# Mutational analysis of a minibinder against adenylate kinase

Target, adenylate kinase from Clavibacter michiganensis subsp. michiganensis: MTRLLIVGPPGAGKGTQAKRIASEYGIPDVSTGDIFRQNIKDRTELGQQVQALVDAGNYVPDELTNRLVTARLQEEDARAGFLLDGYPRTLAQVAYLEELLQGWGQELDAVIQLVADEDEVVARLTRRAAEQGRADDGEEEIRHRQEVYVRETSPLIDVYRERGLLLEVDGLGEVDEVAERIRAALAGRGVRPSSDAGRA

Starting 84-residue minibinder: MKNYTYEEALDLFFKTALNVIFYAAGKEKDSSIGMDGPPPFNKEDEEILEELLEFFKKHATKEDLEYVKPFYKSAMRLIKKYRQ

The predicted pose of the binder on its target:
């Protein structure tokens, strides 16, 4: 049973790594975007509340986000574990998730932090925008988005570091190289892929 | 253009529309939420949303069409707002 978070700045390859790790460890790759989308698509009671907020131009508040995450983690595919991406994003959500898991007799196994050099991430995003013919984001806007990310996530990172859950992993390099670094870091905490878990 | 199953069309529609809407909300609040990659305010997203709305006009129930329309309108407005 494996319960993970993944964090990383925009453009660090977090989504690619999340998908690979979730597949290797036999757990769902769950993002807040996917949770919102699925509930809206399925027209759940919670999804209808998200739709009303979207129609009014409002952001989804912590209370509703927490309820959506709670419902998602109770689905059958997530009972044995999960990889969460994009949640928690606030200290209130960190506290909520901790209390939620404790109430189920569960805990996080690790928090994977993809660390990436800001200049390299900015270069990647600038090149991607140019390749796609998008001229509306300059380097300055991209750097501002990195600054906002760091400002918002630093308190969360500190909490998980103090709890001994944080695994800092270099996010630069080939996809396979980064995936191996994550796998090695998880192995150091006794968290193993589903294929290795079948060995007795 | 493409042959979508109805479920595939819904998936792609909401993925595209909600990415636009949440990215715009993050941008307006100076927050990182929904802003993990390049902005989605581009012609490709506009074309995908237009194609899928036409798909729903042909294949969706009246109830389903009325459900997707607000998301379509919001996403298209935001694409036009931020692509300038």
């Amino acid at each position: 049973m494996t319960r993970l978070l993944i964090v990383g700045p925009p453009g660090a390859g977090k989504g690619t790594q999340a998908k690979r790790i979730a597949s290797e460890y036999g757990i769902p790759d769950v993002s807040t975007g996917d949770i919102f989308r699925q509930n809206i698509k399925d027209r759940t009671e919670l999804g209808q509340q998200v739709q009303a907020l979207v129609d009014a131009g409002n952001y989804v508040p912590d209370e509703l986000t927490n309820r959506l995450v709670t419902a998602r983690l109770q689905e059958e595919d997530a009972r044995a574990g999960f990889l969460l991406d994009g949640y928690p994003r606030t200290l209130a959500q960190v506290a909520y998730l901790e209390e939620l898991l404790q109430g189920w007799g569960q805990e996080l196994d690790a928090v994977i932090q993809l660390v990436a050099d800001e200049d390299e991430v900015v270069a990647r995003l600038t090149r991607r925008a140019a390749e796609q013919g998008r001229a509306d984001d300059g380097e300055e806007e991209i750097r501002h988005r990195q600054e906002v990310y760091v400002r918002e996530t630093s308190p969360l990172i500190d909490v998980y570091r103090e709890r001994g859950l944080l695994l800092e992993v270099d996010g630069l390099g080939e996809v396979d190289e980064v995936a191996e670094r994550i796998r090695a870091a998880l192995a150091g905490r006794g968290v193993r892929p589903s294929s290795d878990a079948g060995r007795a | 253009m493409k042959n979508y199953t109805y479920e595939e069309a819904l998936d792609l529609f909401f993925k595209t529309a909600l990415n636009v809407i949440f990215y715009a909300a993050g941008k307006e609040k100076d927050s990182s939420i929904g802003m993990d990659g390049p902005p989605p305010f581009n012609k490709e997203d506009e074309e995908i949303l237009e194609e899928l709305l036409e798909f729903f006009k042909k294949h969706a129930t009246k109830e389903d069409l009325e459900y997707v329309k607000p998301f379509y309108k919001s996403a298209m407005r935001l694409i036009k707002k931020y692509r300038q």

The target site includes helical residues from Gly33 to Asp55, loop residues Arg43, Gly57 to Val60 and Arg89, and a helical stretch from Glu141 to Glu152. The binder faces it with helices 1 and 3 and the loop after helix 1. All structures and outcomes here are predicted by computation, and none has been measured. Each variant is compared with the parent sequence, the best design up to that point.

(1) Pro38→Ala replaces a binder loop proline that only grazes target Leu125, Gln132, Arg134 and Arg145. Predicted binding is essentially unchanged, and proline stays. Alanine keeps just a marginal contact with Leu125, suggesting that the ring contributes little.

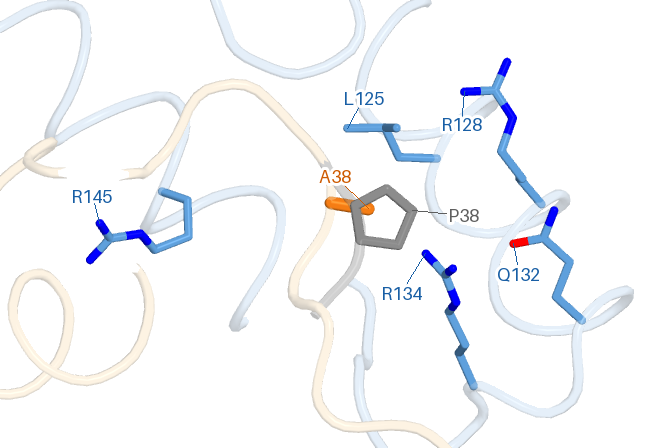
Pro38→Ala, with the old side chain gray, the new one orange and target Leu125, Arg128, Gln132, Arg134 and Arg145 blue. Only one of the repeated predictions is pictured each time, with dashes for its possible hydrogen bonds; the text goes by what most predictions agree on, which may be fewer bonds.

(2) Lys29→Trp alters a helix 1 residue lying against target Tyr59. Computed binding goes down sharply, so lysine is kept. Tryptophan contacts target Val54, Gly57 and Tyr59 and hydrogen-bonds to the Gly57 backbone, but the binder shifts, and its Asp30 and Ser32 lose hydrogen bonds to target Arg151 and Glu152. Accommodating the bulky ring probably costs more than it gains.

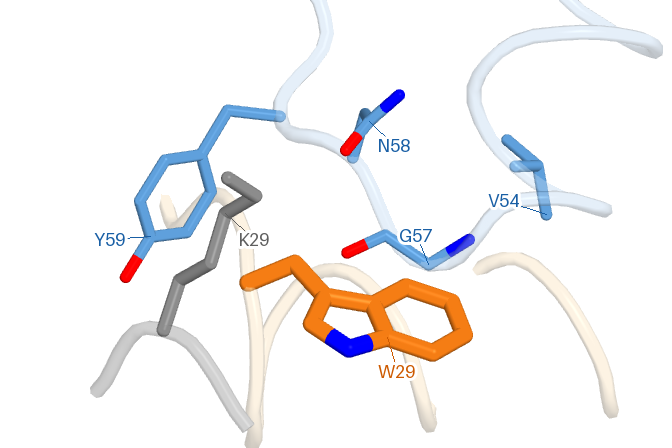
Lys29→Trp near target Val54, Gly57, Asn58 and Tyr59, with the old binder laid onto the new pose.

(3) Asn42→Gln lengthens a binder loop residue that rests on target Arg134. Predicted binding barely moves, and the mutation is dropped. Glutamine meets target Gln132 instead, while other loop contacts rearrange in ways that appear to balance out.

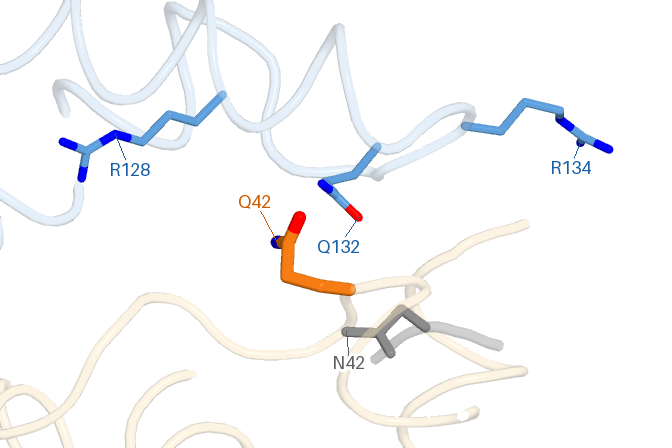
Asn42→Gln near target Arg128, Gln132 and Arg134.

(4) Tyr67→Ser removes a helix 3 side chain that contacts target Ile40, Arg43 and Gln51 and hydrogen-bonds to the Ile40 backbone. Predicted binding is far weaker, and tyrosine remains. The variant cannot be placed reliably on the target; serine is presumably too short to reach these partners.

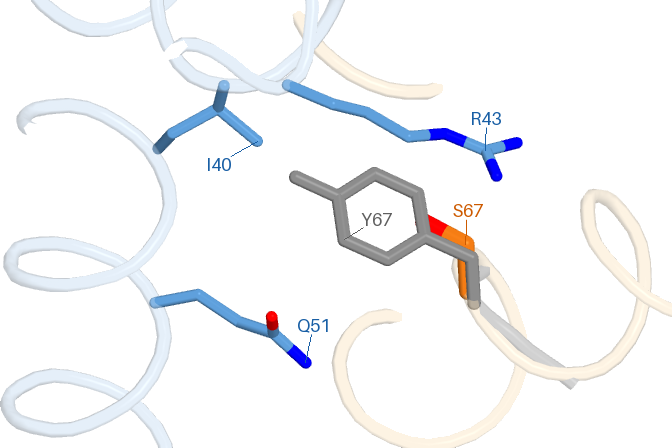
Tyr67→Ser, laid onto the earlier pose, near target Ile40, Arg43 and Gln51.

(5) Tyr67→Arg exchanges the same tyrosine for a long, positive side chain. Computed binding goes down steeply, and the parent sequence stands. Arginine hydrogen-bonds to the backbone of target Ile40 and Lys41 but lies against Arg43. Charge repulsion and loss of the ring likely outweigh those bonds.

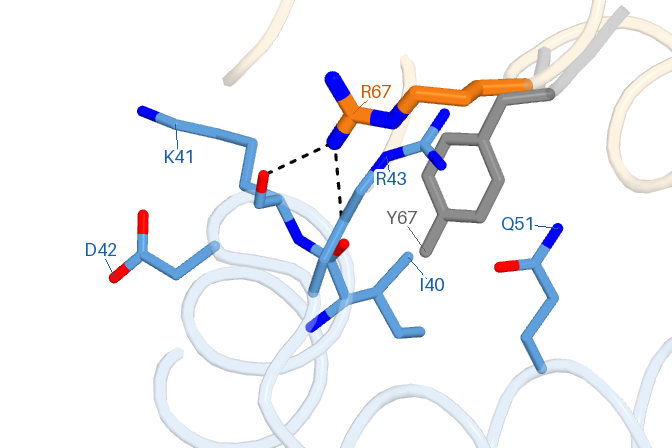
Tyr67→Arg near target Ile40, Lys41, Arg43 and Gln51.

(6) Ala25→Ile enlarges a helix 1 residue that has no consistent target contact. Predicted binding is stronger, and this variant becomes the parent sequence. Isoleucine settles against target Val54, Gly57, Asn58 and Tyr59, probably burying surface that alanine leaves uncovered. Binder Tyr67 also trades its packing against target Gln51 for a hydrogen bond.

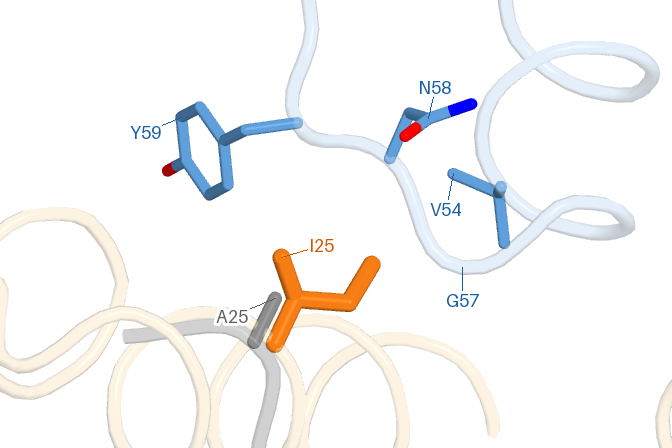
Ala25→Ile near target Val54, Gly57, Asn58 and Tyr59.

(7) Ile25→Asn/Tyr67→Thr changes the binder residues covering target Val54 and Tyr59 on one side and Ile40, Arg43 and Gln51 on the other. The pair gives much weaker predicted binding and is discarded. No dependable bound arrangement emerges. Both mutations remove nonpolar surface, a plausible cause, though their effects cannot be separated.

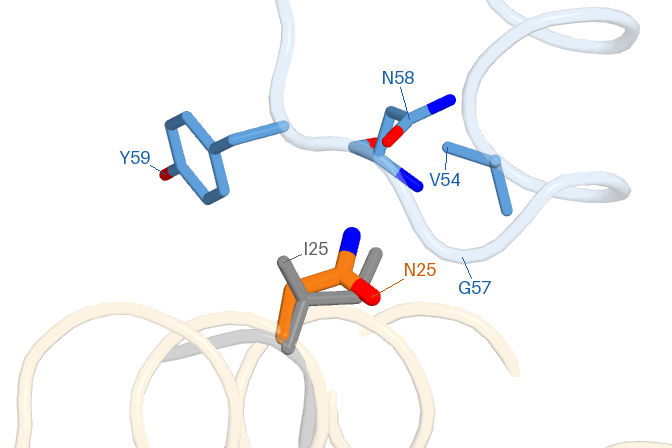
Ile25→Asn, laid onto the earlier pose, near target Val54, Gly57, Asn58 and Tyr59.

(8) Ile25→Thr/Pro38→Gln alters that isoleucine along with the proline, which now brushes only target Arg134. Computed binding goes down by a large margin, and neither mutation is kept. Threonine retains only target Tyr59, and glutamine finds no lasting partner. Since position 38 tolerates alanine, lost packing at 25 is the likelier cause, though this variant does not isolate it.

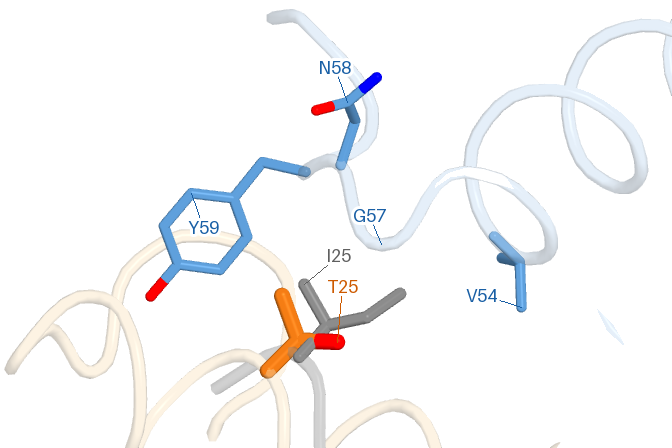
Ile25→Thr near target Val54, Gly57, Asn58 and Tyr59.

(9) Ile33→Tyr puts a ring at a binder loop position touching target Tyr59 and Arg89. With predicted binding about level, the parent sequence is retained. Tyrosine contacts only Tyr59, so its extra size apparently covers no useful new surface.

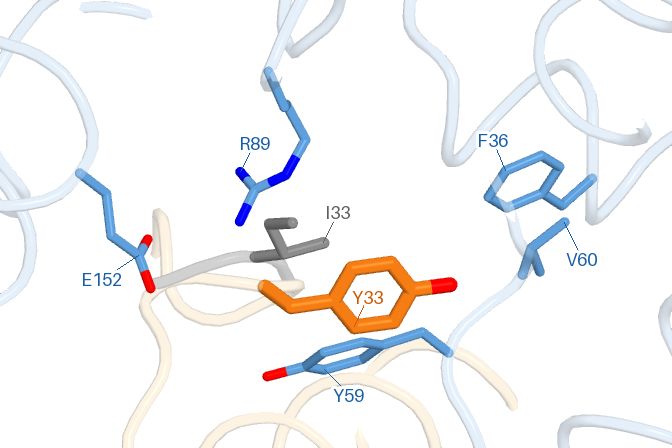
Ile33→Tyr near target Phe36, Tyr59, Val60 and Arg89.

(10) Asp11→Trp/Tyr67→Met replaces a helix 1 aspartate salt-bridged to target Arg37 and Lys41, and the tyrosine bonded to target Ile40 and Gln51. Predicted binding is far weaker, and both mutations are set aside. The binder's placement becomes uncertain. Tryptophan lacks the charge and methionine the ring and hydroxyl, so either could be responsible.

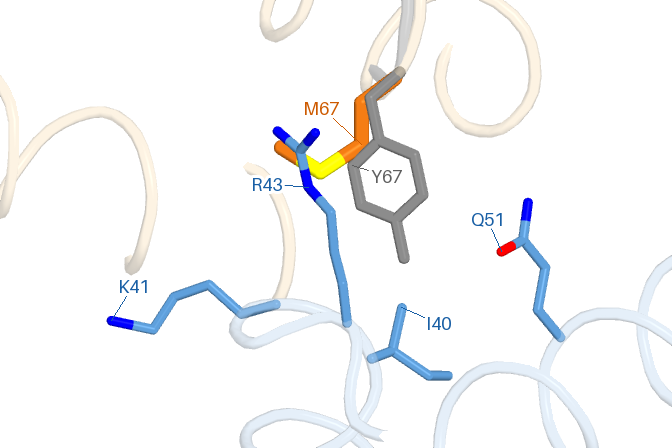
Tyr67→Met, laid onto the earlier pose, near target Ile40, Lys41, Arg43 and Gln51.

(11) Leu18→Arg introduces a charge where helix 1 presses against target Arg37 and Ile40. Computed binding goes down markedly; leucine stays. Arginine leaves both partners for target Gly33. It probably suits neither the nonpolar Ile40 nor the positive Arg37.

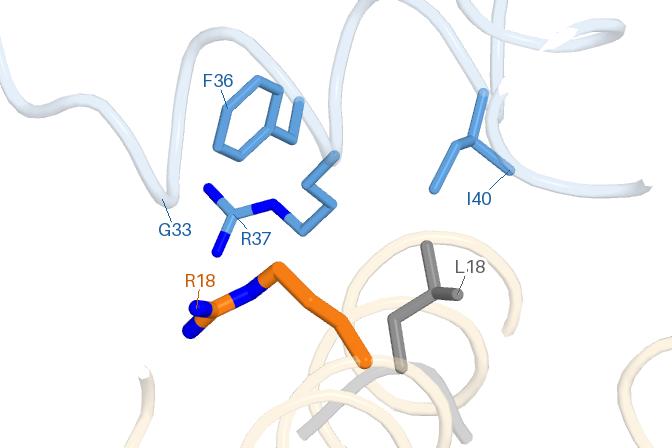
Leu18→Arg near target Gly33, Phe36, Arg37 and Ile40.

(12) Asp11→Glu/Phe22→Pro lengthens the acid paired with target Arg37 and Lys41 and replaces a helix 1 ring seated on target Phe36 and Val54. Much weaker predicted binding rules the pair out. Glutamate bridges only to Lys41, proline makes no steady contact, and the binder shifts, separating its Ile25 from Val54. Proline may also distort the helix, although neither mutation is tested alone.

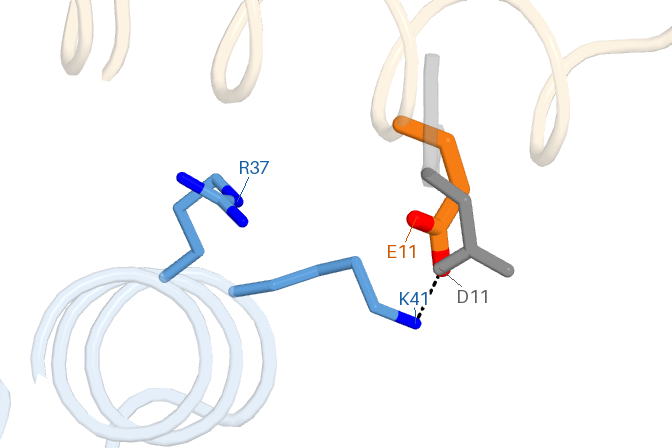
Asp11→Glu near target Arg37 and Lys41.

(13) Ile33→Trp/Ser74→Arg changes the loop residue beside target Tyr59 and Arg89 and a helix 3 serine with no regular partner. Computed binding goes up, and both mutations enter the parent sequence. Tryptophan spans target Phe36, Tyr59 and Val60, a nonpolar patch that tyrosine only partly reaches, while arginine hydrogen-bonds to the backbone of target Val54. Either or both may explain the gain.

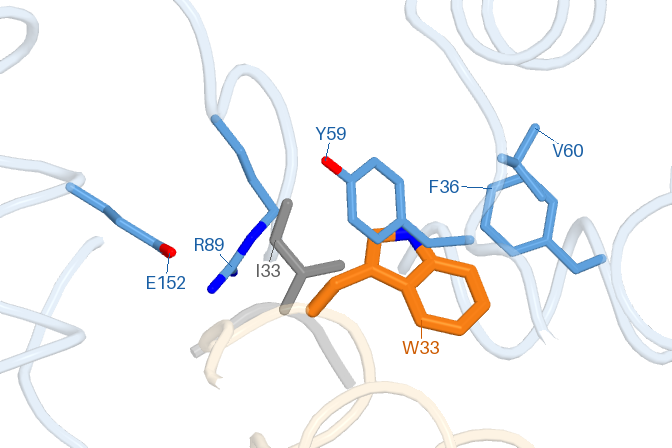
Ile33→Trp near target Phe36, Tyr59, Val60 and Arg89.

(14) Ser32→Gly trims a binder loop residue that hydrogen-bonds to target Arg89 and Glu152 and touches Tyr149. Predicted binding holds roughly steady, and serine is retained. Glycine keeps only a backbone hydrogen bond to Glu152, but binder Asp30 regains a salt bridge and a backbone hydrogen bond with target Arg151, which may compensate.

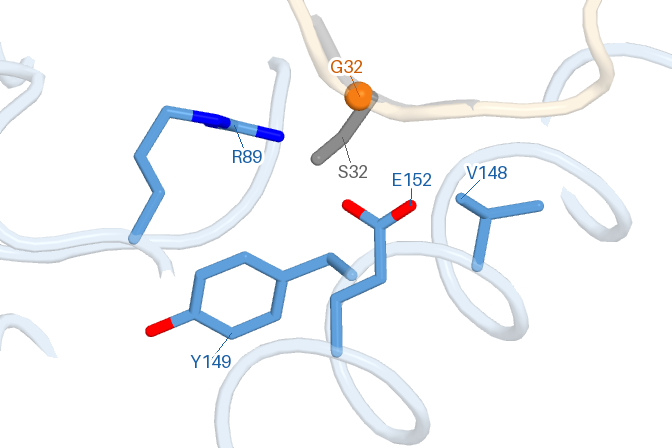
Ser32→Gly near target Arg89, Val148, Tyr149 and Glu152.

(15) Glu63→Asp shortens a helix 3 acid salt-bridged to target Arg43. There is no appreciable change in computed binding, so glutamate stays. Aspartate forms the same bridge, suggesting that either length serves.

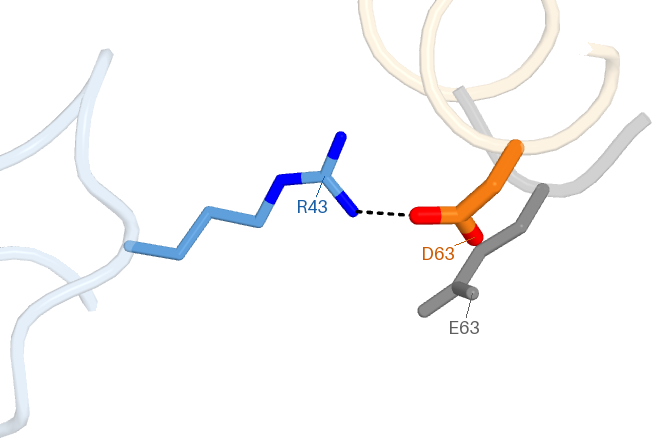
Glu63→Asp near target Arg43.

(16) Asn19→Asp adds a negative charge to a helix 1 residue in glancing contact with target Arg37. Predicted binding is much the same, and the mutation is not adopted. Aspartate forms a salt bridge with Arg37, which binder Lys15 now also touches. These contacts do not explain the absence of a gain.

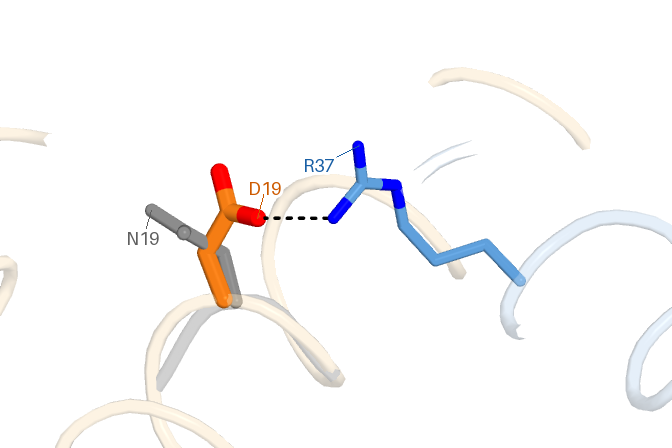
Asn19→Asp near target Arg37.

The best design is variant 13, which carries Ala25→Ile/Ile33→Trp/Ser74→Arg. Its interface is modelled with confidence, and its predicted binding is far stronger than that of the starting design.

Final sequence: MKNYTYEEALDLFFKTALNVIFYAIGKEKDSSWGMDGPPPFNKEDEEILEELLEFFKKHATKEDLEYVKPFYKRAMRLIKKYRQ

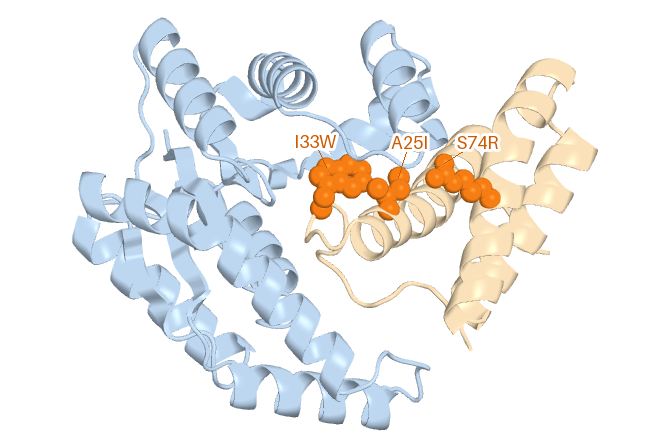
The final complex, with the target pale blue, the binder pale orange and the side chains that differ from the start as orange spheres.

Against this target, the predictions favor a nonpolar face on binder helix 1, with Leu18 against target Arg37 and Ile40, Phe22 against Phe36 and Val54, and Ile25 against Val54 and the Gly57 to Tyr59 loop. Helix 3 is best served by Tyr67, which combines ring packing with hydrogen bonds to target Ile40 and Gln51. A large aromatic at binder position 33 and an arginine at 74 that reaches the target backbone are favored as a pair. Around this core, binder acids at 7, 11, 63 and 64 complement target Lys41 and Arg43, while binder positions 19, 32, 38, 42 and 63 tolerate the single mutations tried.

The predictions disfavor arginine at binder positions 18 and 67, both beside target arginines, as well as serine at 67 and tryptophan at 29. Polar residues at 25 and proline at 22 also appear best avoided, although that evidence comes only from paired mutations.